Engineer: The target is the putative pre-16S rRNA nuclease from a Clostridiales bacterium, and the binder is a 67-residue minibinder.

Target sequence: MIYQKRIMALDMGDRRIGIAVSDPMRITAQGLESYTRKGDEEADLLHICNVIKENSVELIVCGLPKNMNGTLGPMAEKVQLFAEKLQEKSGLPLAFEDERLTTVFAEKLLIEADMRRKDRRKVVDKMAAVAILQGFIDRQAWTEYLK

Starting binder sequence: ESYLEKKYKELGYSSEDLKDVIDYFKNLDSGSSKYFELTQSDFYKDFKLLLKTDPEFREEAKKEINQ

Predicted complex (target, then binder):
């Protein structure tokens, strides 16, 4: 089959999940939404599975919020558990991507874009998801075409 | 003038545009600093499209990035 399906990236927090999807050729990442969690994990999983269907997603990438020293903290453990449930419900392969550098990039761009400080949170979530996905795509391209 | 530079000029891009993309990929494994605006540019997107569609571009890019 020559038709490629999209990759989706998730930037998961306690209150919001940033969602980005690739184009069908897996060249670029685009921010899709900043989803506000419902306080009900099953509702969150269902929402993401619906996004998967609507966008013909074939691969999931979850950002993994490691501590600066590279260790996993409580938030990273929550992300891993959620990702396991999402993988089971969706039936899709799932990979993790290190977030440590992507969050700094997203905040830098928002400052340069002269955005109001209080409006930044939802935009940062989407941009972080985009940065996660773009980094993943480019590492895949490097491995396949440049290595 | 390299094949990469020739190809970029044909598309209307500068040598600096090409250099920026080459440097980005050279630093990818070392926890590269972020350049969101670069990844949204047409010259970055065309670089990746050429990697997939032009075998000569791919081979020359591989040489340049790995030297």
């Amino acid at each position: 089959m020559i038709y490629q399906k999209r990759i989706m990236a998730l930037d998961m927090g306690d209150r919001r999940i940033g969602i980005a999807v690739s184009d069908p050729m897996r060249i670029t990442a685009q921010g899709l939404e900043s989803y506000t969690r419902k306080g009900d994990e099953e509702a969150d999983l269902l929402h993401i599975c619906n996004v998967i269907k609507e966008n013909s997603v074939e691969l999931i990438v979850c950002g993994l919020p490691k501590n600066m020293n590279g260790t996993l903290g409580p938030m990273a453990e929550k992300v891993q558990l959620f990702a396991e449930k999402l993988q089971e419900k969706s039936g899709l392969p799932l990979a993790f991507e290190d977030e440590r550098l992507t969050t700094v990039f997203a905040e830098k761009l928002l400052i340069e874009a002269d955005m109001r400080r209080k409006d930044r949170r939802k935009v940062v979530d989407k941009m972080a998801a985009v940065a996660i996905l773009q980094g993943f795509i480019d590492r895949q391209a490097w491995t396949e075409y440049l290595k | 003038e390299s094949y990469l530079e020739k190809k970029y000029k044909e598309l209307g891009y500068s040598s600096e545009d090409l250099k920026d993309v080459i440097d980005y990929f050279k630093n990818l494994d070392s926890g590269s600093s972020k350049y969101f605006e670069l990844t949204q540019s047409d010259f970055y997107k065309d670089f990746k499209l050429l990697l997939k569609t032009d075998p000569e571009f791919r081979e020359e890019a591989k040489k340049e990035i790995n030297q």

Every structure and every effect on binding discussed here is a computed prediction; none of it comes from a binding experiment.

Engineer: The first mutant joins L28I, in helix 2, with A61D, in helix 5. Is binding gained or reduced with L28I + A61D?

Analyst: Reduced, and by a large margin, in the predictions. In the starting design, binder L28 packs against target D138, R139 and W142, while A61 only grazes target L146. With both edits the model no longer settles on a placement for the binder, so there are no new contacts to compare. The acid at 61 may sit badly beside nonpolar L146, but the two edits aren't separated. The starting design stays the incumbent.

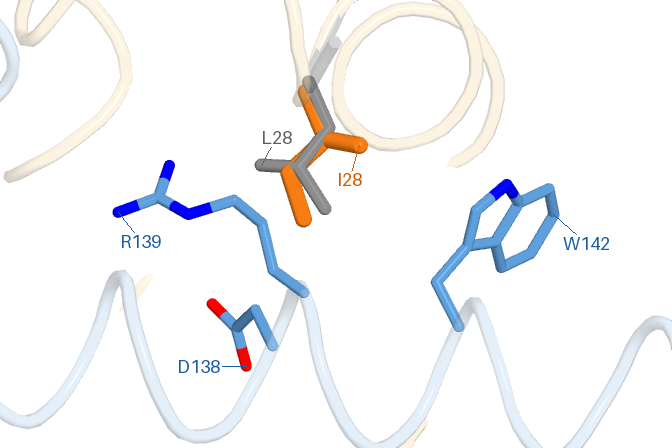
Close-up of L28I, with the old side chain gray, the new one orange and target residues D138, R139 and W142 blue. Each close-up shows one of several predicted models, with close polar atoms joined by dashes; a bond that most other predictions lack is treated as absent in the text.

Engineer: Back to the starting design, then. What happens to binding if we go with K45R, in helix 4?

Analyst: It improves, according to the model. K45 lies against target T28, and R45 does the same. Nearby, binder L49 adds contact with target M25, but F36 loses V130, T39 loses Q134, and Y44 loses its hydrogen bond to Q134. That tally doesn't explain the gain. K45R is carried forward and becomes the incumbent.

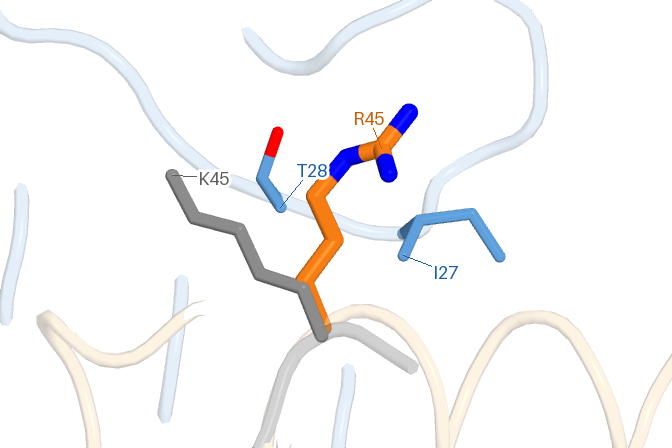
Close-up of K45R, with target residues I27 and T28.

Engineer: Next is K48M, also in helix 4. Rate K48M as positive, negative, or null for affinity.

Analyst: Positive, most likely, as a prediction. K48 hydrogen-bonds to the backbone of target I27 and forms a salt bridge with target D138. M48 gives up both and packs against I27 and A141 instead. Binder F25 also gains W142, and F36 gains V130 and a backbone hydrogen bond to E107, while Y44 loses its packing on D138. My inference is that a nonpolar side chain suits this largely nonpolar patch better than a charged one. K48M joins K45R in the new incumbent.

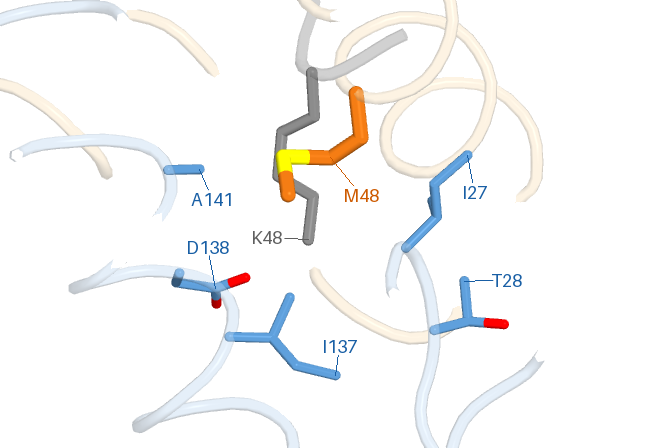
Close-up of K48M, with target residues I27, T28, I137, D138 and A141.

Engineer: Now the loop between helices 2 and 3. True or false: G31I would cost the binder some of its binding to the target.

Analyst: True; a large loss is predicted. G31 has no steady contact with the target. I31 does find some, against target T103 and A106, but F36 loses its backbone hydrogen bond to E107. Perhaps a bulky side chain in place of glycine disturbs how the loop sits, so that the added contact doesn't pay. The incumbent is unchanged.

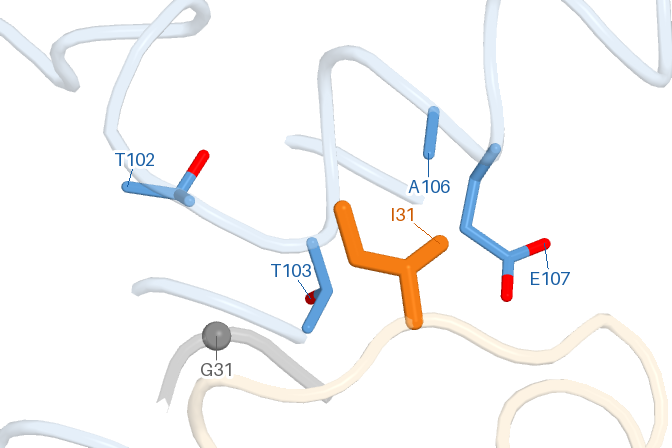
Close-up of G31I, with the old binder laid onto the new pose and target residues T102, T103, A106 and E107.

Engineer: Is binding gained or reduced with K52L + A61Y, one edit in helix 4 and one in helix 5?

Analyst: Reduced, again by a large predicted margin. K52 hydrogen-bonds to the backbone of target M25 and packs against I27 and Y145. L52 keeps I27 and adds packing on M25, but it loses Y145 and, being nonpolar, can't make that hydrogen bond. Y61 packs on target L146, which A61 merely grazes. Elsewhere, M48 loses A141 and K62 loses its hydrogen bond to the backbone of K147. The lost bond at 52 is a plausible cause, but A61Y may share the blame. The incumbent stands.

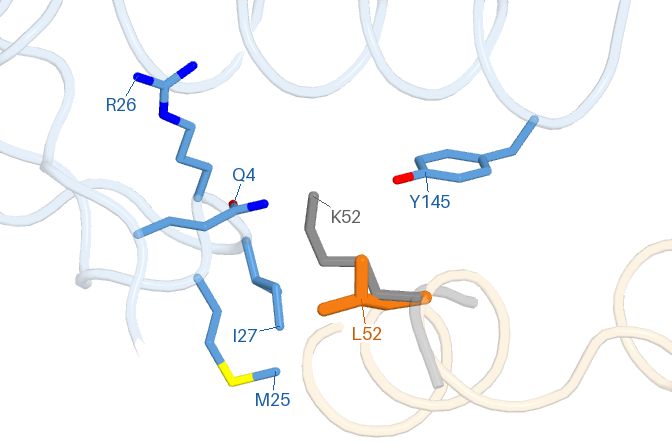
Close-up of K52L, with target residues Q4, M25, R26, I27 and Y145.

Engineer: What happens to binding if we go with K19N, in helix 2, plus Y44H, in helix 4?

Analyst: It improves, the model suggests. Position 19 has no steady target contact before or after. Y44 hydrogen-bonds to target D138; H44 keeps that bond and also packs against Q134. Binder M48 now reaches I137 and D138 as well, though F36 loses its backbone hydrogen bond to E107. Histidine is smaller than tyrosine yet still polar and aromatic, which may suit this spot, but the pair was not split. Both edits are carried forward, so the incumbent now holds K19N, Y44H, K45R and K48M.

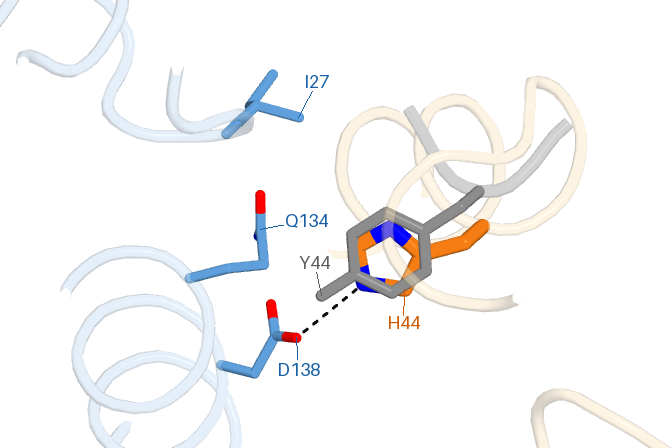
Close-up of Y44H, with target residues I27, Q134 and D138.

Engineer: Against that incumbent, rate Q40W + K52R, in helices 3 and 4, as positive, negative, or null for affinity.

Analyst: Negative, most likely, on the predictions. Q40 only skims target A29, V130 and Q134, whereas W40 packs on Q134. R52 keeps everything K52 had, including the hydrogen bond to the backbone of M25, and adds packing on M25. The losses fall in helix 3: F36 gives up V130 and A131, and T39 gives up Q134. The large tryptophan may be crowding its neighbours, though neither edit was tried alone. The incumbent stays.

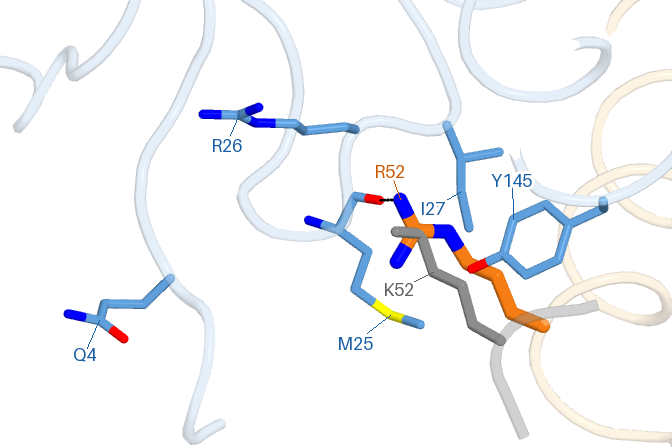
Close-up of K52R, with target residues Q4, M25, R26, I27 and Y145.

Engineer: True or false: L51A, in helix 4, would cost the binder some of its binding to the target.

Analyst: False; binding is predicted to be retained, at about the same level. L51 packs against target L146, and the smaller A51 packs against Y145 instead. Binder K62 loses its hydrogen bond to the backbone of K147 but gains packing on Y145, and N66 gains K147. A small nonpolar side chain seems to be enough here. With no improvement, the edit isn't adopted.

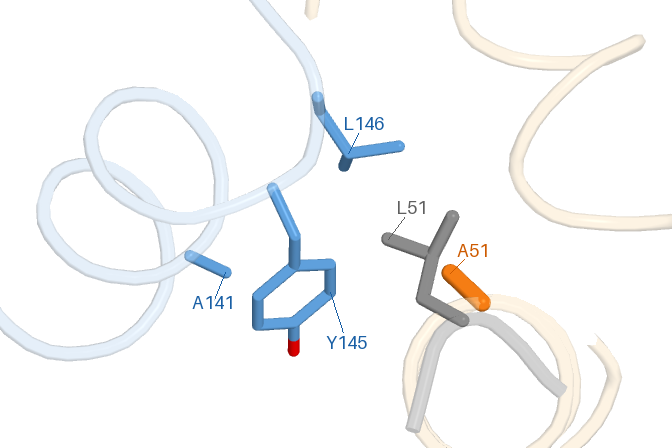
Close-up of L51A, with target residues A141, Y145 and L146.

Engineer: Is binding gained or reduced with S30V + R58E, in helices 2 and 5?

Analyst: Neither; it's predicted to be roughly unchanged. Position 30 has no steady target contact with either residue. R58 packs against target Y145, and so does E58, despite the reversed charge. Binder L51 picks up Y145 too. The likely reading is that charge at 58 matters little, unless the two edits offset each other. The incumbent is kept.

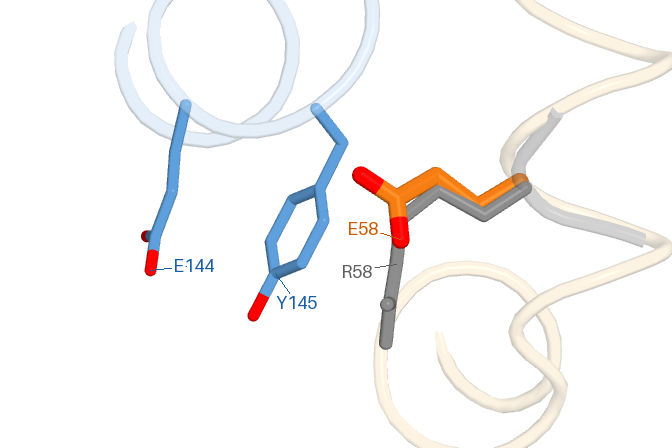
Close-up of R58E, with target residues E144 and Y145.

Engineer: Position 44 again. What happens to binding if we go with H44L?

Analyst: Binding gets weaker, by the model's estimate. H44 packs on target Q134 and hydrogen-bonds to D138; L44 has only a slight touch on D138. F36 also loses V130 and M48 loses D138, while R45 gains I27. This is a single edit, so the loss belongs to it, and the probable reason is that leucine has no polar group to offer D138. Histidine stays at 44.

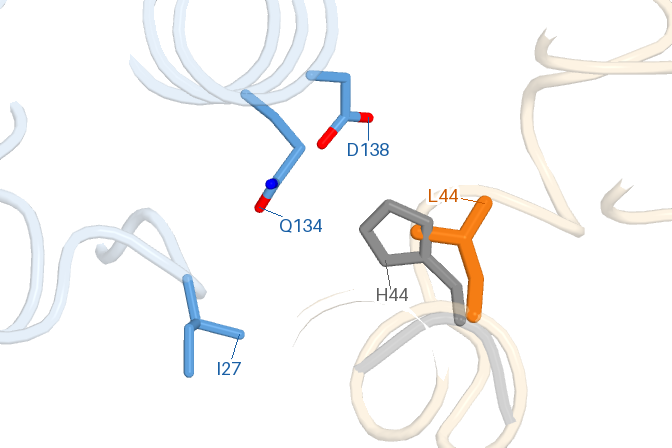
Close-up of H44L, with target residues I27, Q134 and D138.

Engineer: Rate F36M + R45E, in helices 3 and 4, as positive, negative, or null for affinity.

Analyst: Negative, most likely, as predicted. F36 sits among target F105, L109, M127, V130 and A131. M36 keeps only M127 from that set and adds E107. E45 still packs on T28, as R45 does. Losing the aromatic ring from a nonpolar pocket is the likelier cause, but the charge reversal at 45 can't be excluded. No change to the incumbent.

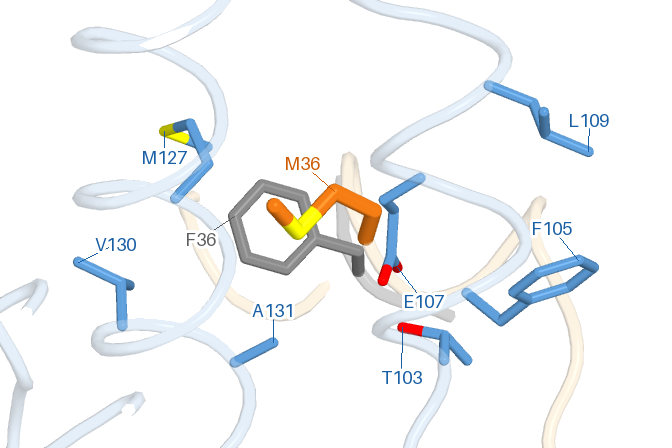
Close-up of F36M, with target residues T103, F105, E107, L109, M127, V130 and A131.

Engineer: True or false: G31D + R58K, in the loop and helix 5, would cost the binder some of its binding to the target.

Analyst: False; the prediction is that binding holds at about the same level. G31 brushes target L101, and D31 brushes T103 instead. K58 packs on Y145 just as R58 does, and it keeps the positive charge. M48 loses its contact with I137, with no visible penalty. The incumbent remains.

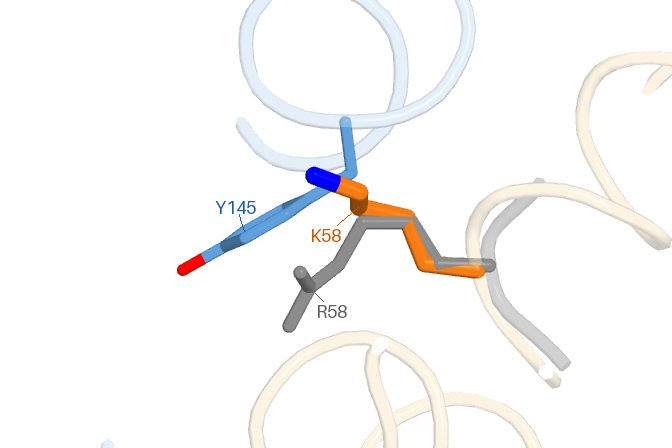
Close-up of R58K, with target residue Y145.

Engineer: Is binding gained or reduced with L49F + K62R, in helices 4 and 5?

Analyst: Neither; the model has it about unchanged. F49 packs against target M25 and I27, exactly as L49 does, so one nonpolar side chain appears to stand in for another. R62 still packs on L146 but drops K62's hydrogen bond to the backbone of K147. The incumbent isn't replaced.

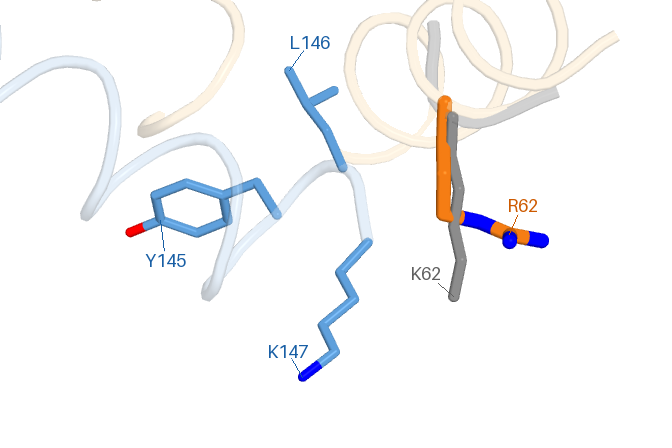
Close-up of K62R, with target residues Y145, L146 and K147.

Engineer: What happens to binding if we go with R45K, which restores the original lysine, plus A61L?

Analyst: Binding gets weaker, the predictions say. K45 packs on target T28, as R45 does. L61 packs on L146, L51 gains Y145 and I65 gains W142. Against that, F25 loses L146, M48 loses I137, and K62 loses its hydrogen bond to the backbone of K147. The larger side chain at 61 may be displacing its neighbours, but the return to lysine could contribute as well. The incumbent holds.

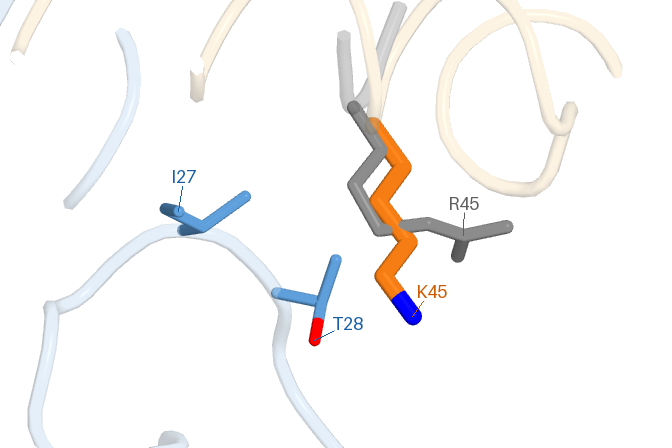
Close-up of R45K, with target residues I27 and T28.

Engineer: Rate S33A + M48R, in helices 3 and 4, as positive, negative, or null for affinity.

Analyst: Negative, most likely, in the model's view. R48 gains a salt bridge with target D138 and hydrogen bonds to T28 and the backbone of I27, but it loses M48's packing on I137 and A141. H44 loses both Q134 and its hydrogen bond to D138, and R45 loses T28. A33 gives up S33's packing on F105. The arginine's charge probably draws it to D138 at H44's expense, though S33A may add to the loss. Methionine stays at 48.

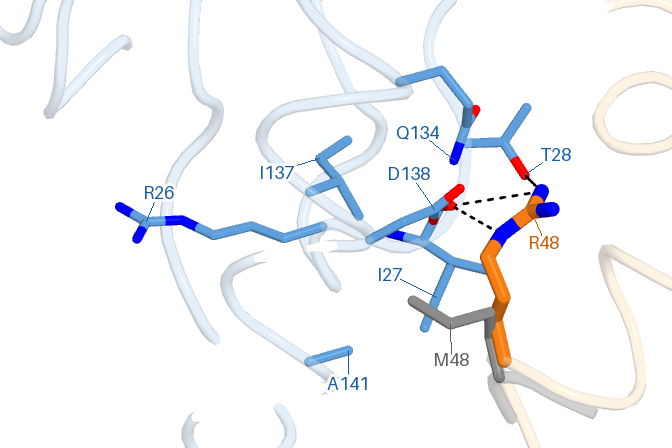
Close-up of M48R, with target residues R26, I27, T28, Q134, I137, D138 and A141.

Engineer: True or false: R45A would cost the binder some of its binding to the target.

Analyst: False; binding is predicted to be retained, about level with the incumbent. R45 packs on target T28, while A45 makes only faint contact with I27 and T28. The side chain here seems to contribute little once arginine is in place, which leaves the earlier gain from K45R unexplained. Arginine stays.

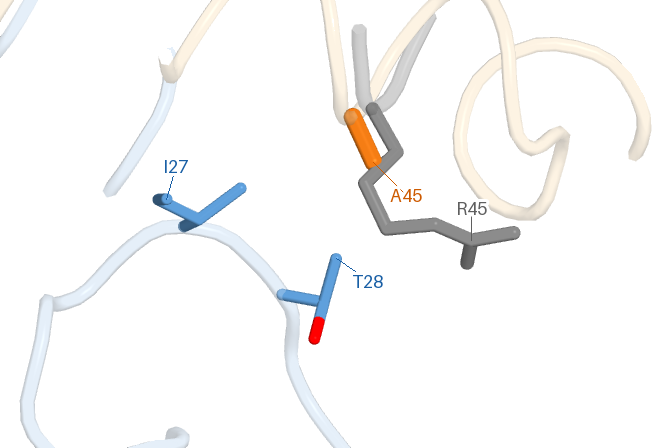
Close-up of R45A, with target residues I27 and T28.

Engineer: Is binding gained or reduced with S33W, in helix 3?

Analyst: Neither; it comes out about the same in the predictions. S33 packs on target F105, and W33 packs on both F105 and K108. The large aromatic ring is tolerated, but its extra contact seems to bring no benefit. The incumbent is unchanged.

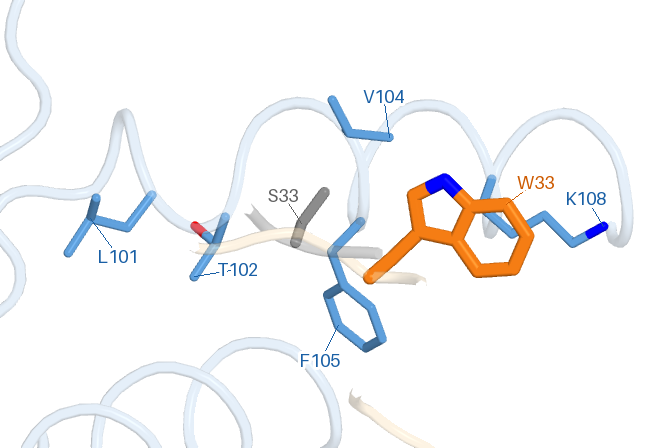
Close-up of S33W, with target residues L101, T102, V104, F105 and K108.

Engineer: What happens to binding if we go with Y24D, in helix 2?

Analyst: Binding gets much weaker, the model predicts. Y24 packs on target D138 and hydrogen-bonds to it. D24 puts a second negative charge close to D138, so repulsion is the likely reason. H44 also loses Q134, R45 trades T28 for I27, and M48 loses D138. Tyrosine stays at 24.

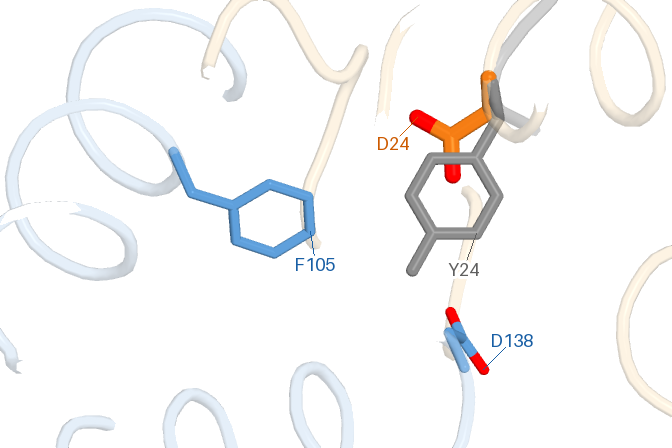
Close-up of Y24D, with the old binder laid onto the new pose and target residues F105 and D138.

Engineer: Rate R45Y as positive, negative, or null for affinity.

Analyst: Null, most likely, going by the predictions. Y45 moves from target T28 to I27. L51 gains Y145, while H44 loses Q134 and L49 loses M25. The position again looks permissive, to an aromatic side chain as well as a small one. The incumbent isn't displaced.

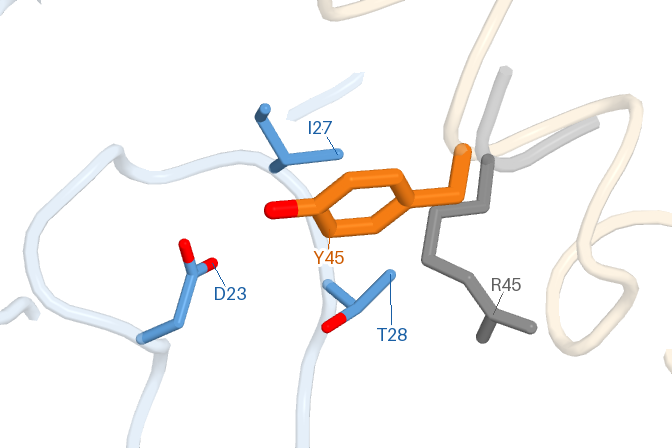
Close-up of R45Y, with target residues D23, I27 and T28.

Engineer: Which design is the overall best, then?

Analyst: The one carrying K19N, Y44H, K45R and K48M. It is predicted to bind far better than the starting design.

Final binder sequence: ESYLEKKYKELGYSSEDLNDVIDYFKNLDSGSSKYFELTQSDFHRDFMLLLKTDPEFREEAKKEINQ

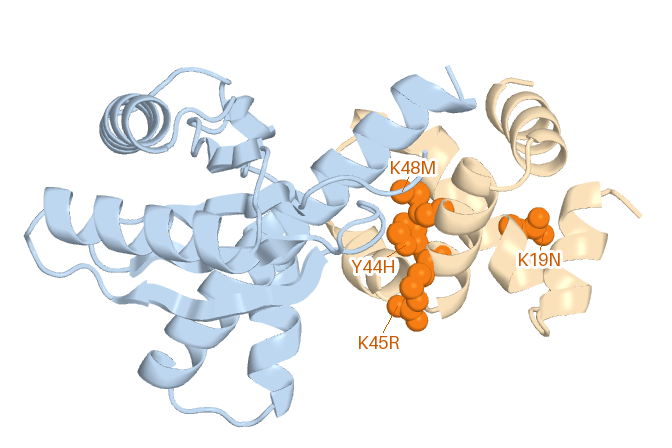
The whole final complex, with the target pale blue, the binder pale orange and the side chains that differ from the start shown as orange spheres.

Engineer: What does this target want from a binder?

Analyst: The predictions favor a nonpolar face with a few well-placed polar groups. F36 fills the pocket formed by target F105, L109, M127, V130 and A131, and an aromatic side chain looks best there, though methionine was tried only alongside R45E. Position 48 favors methionine against I27, I137 and A141: replacing lysine with it helped, and arginine did worse, albeit together with S33A. Position 49 accepts leucine or, paired with K62R, phenylalanine. L28 packs beside W142, but its one test was clouded by A61D.

Target D138 wants hydrogen-bonding partners. Tyrosine at 24 and histidine at 44 serve it, whereas aspartate at 24 and leucine at 44 are each predicted to weaken binding when changed alone. At 52, lysine's hydrogen bond to the backbone of M25 looks worth keeping; the mutant that lost it fell far, though A61Y came with it.

Positions 33, 45 and 51 tolerate single changes, and 58 appears to as well. More contact is not a reliable guide: S33W added some without a predicted gain, and G31I did so with a large loss. What to avoid is an acid facing D138, a bulky nonpolar residue at 31 and, more tentatively, anything larger than alanine at 61, since all three such mutants declined but each carried a second edit.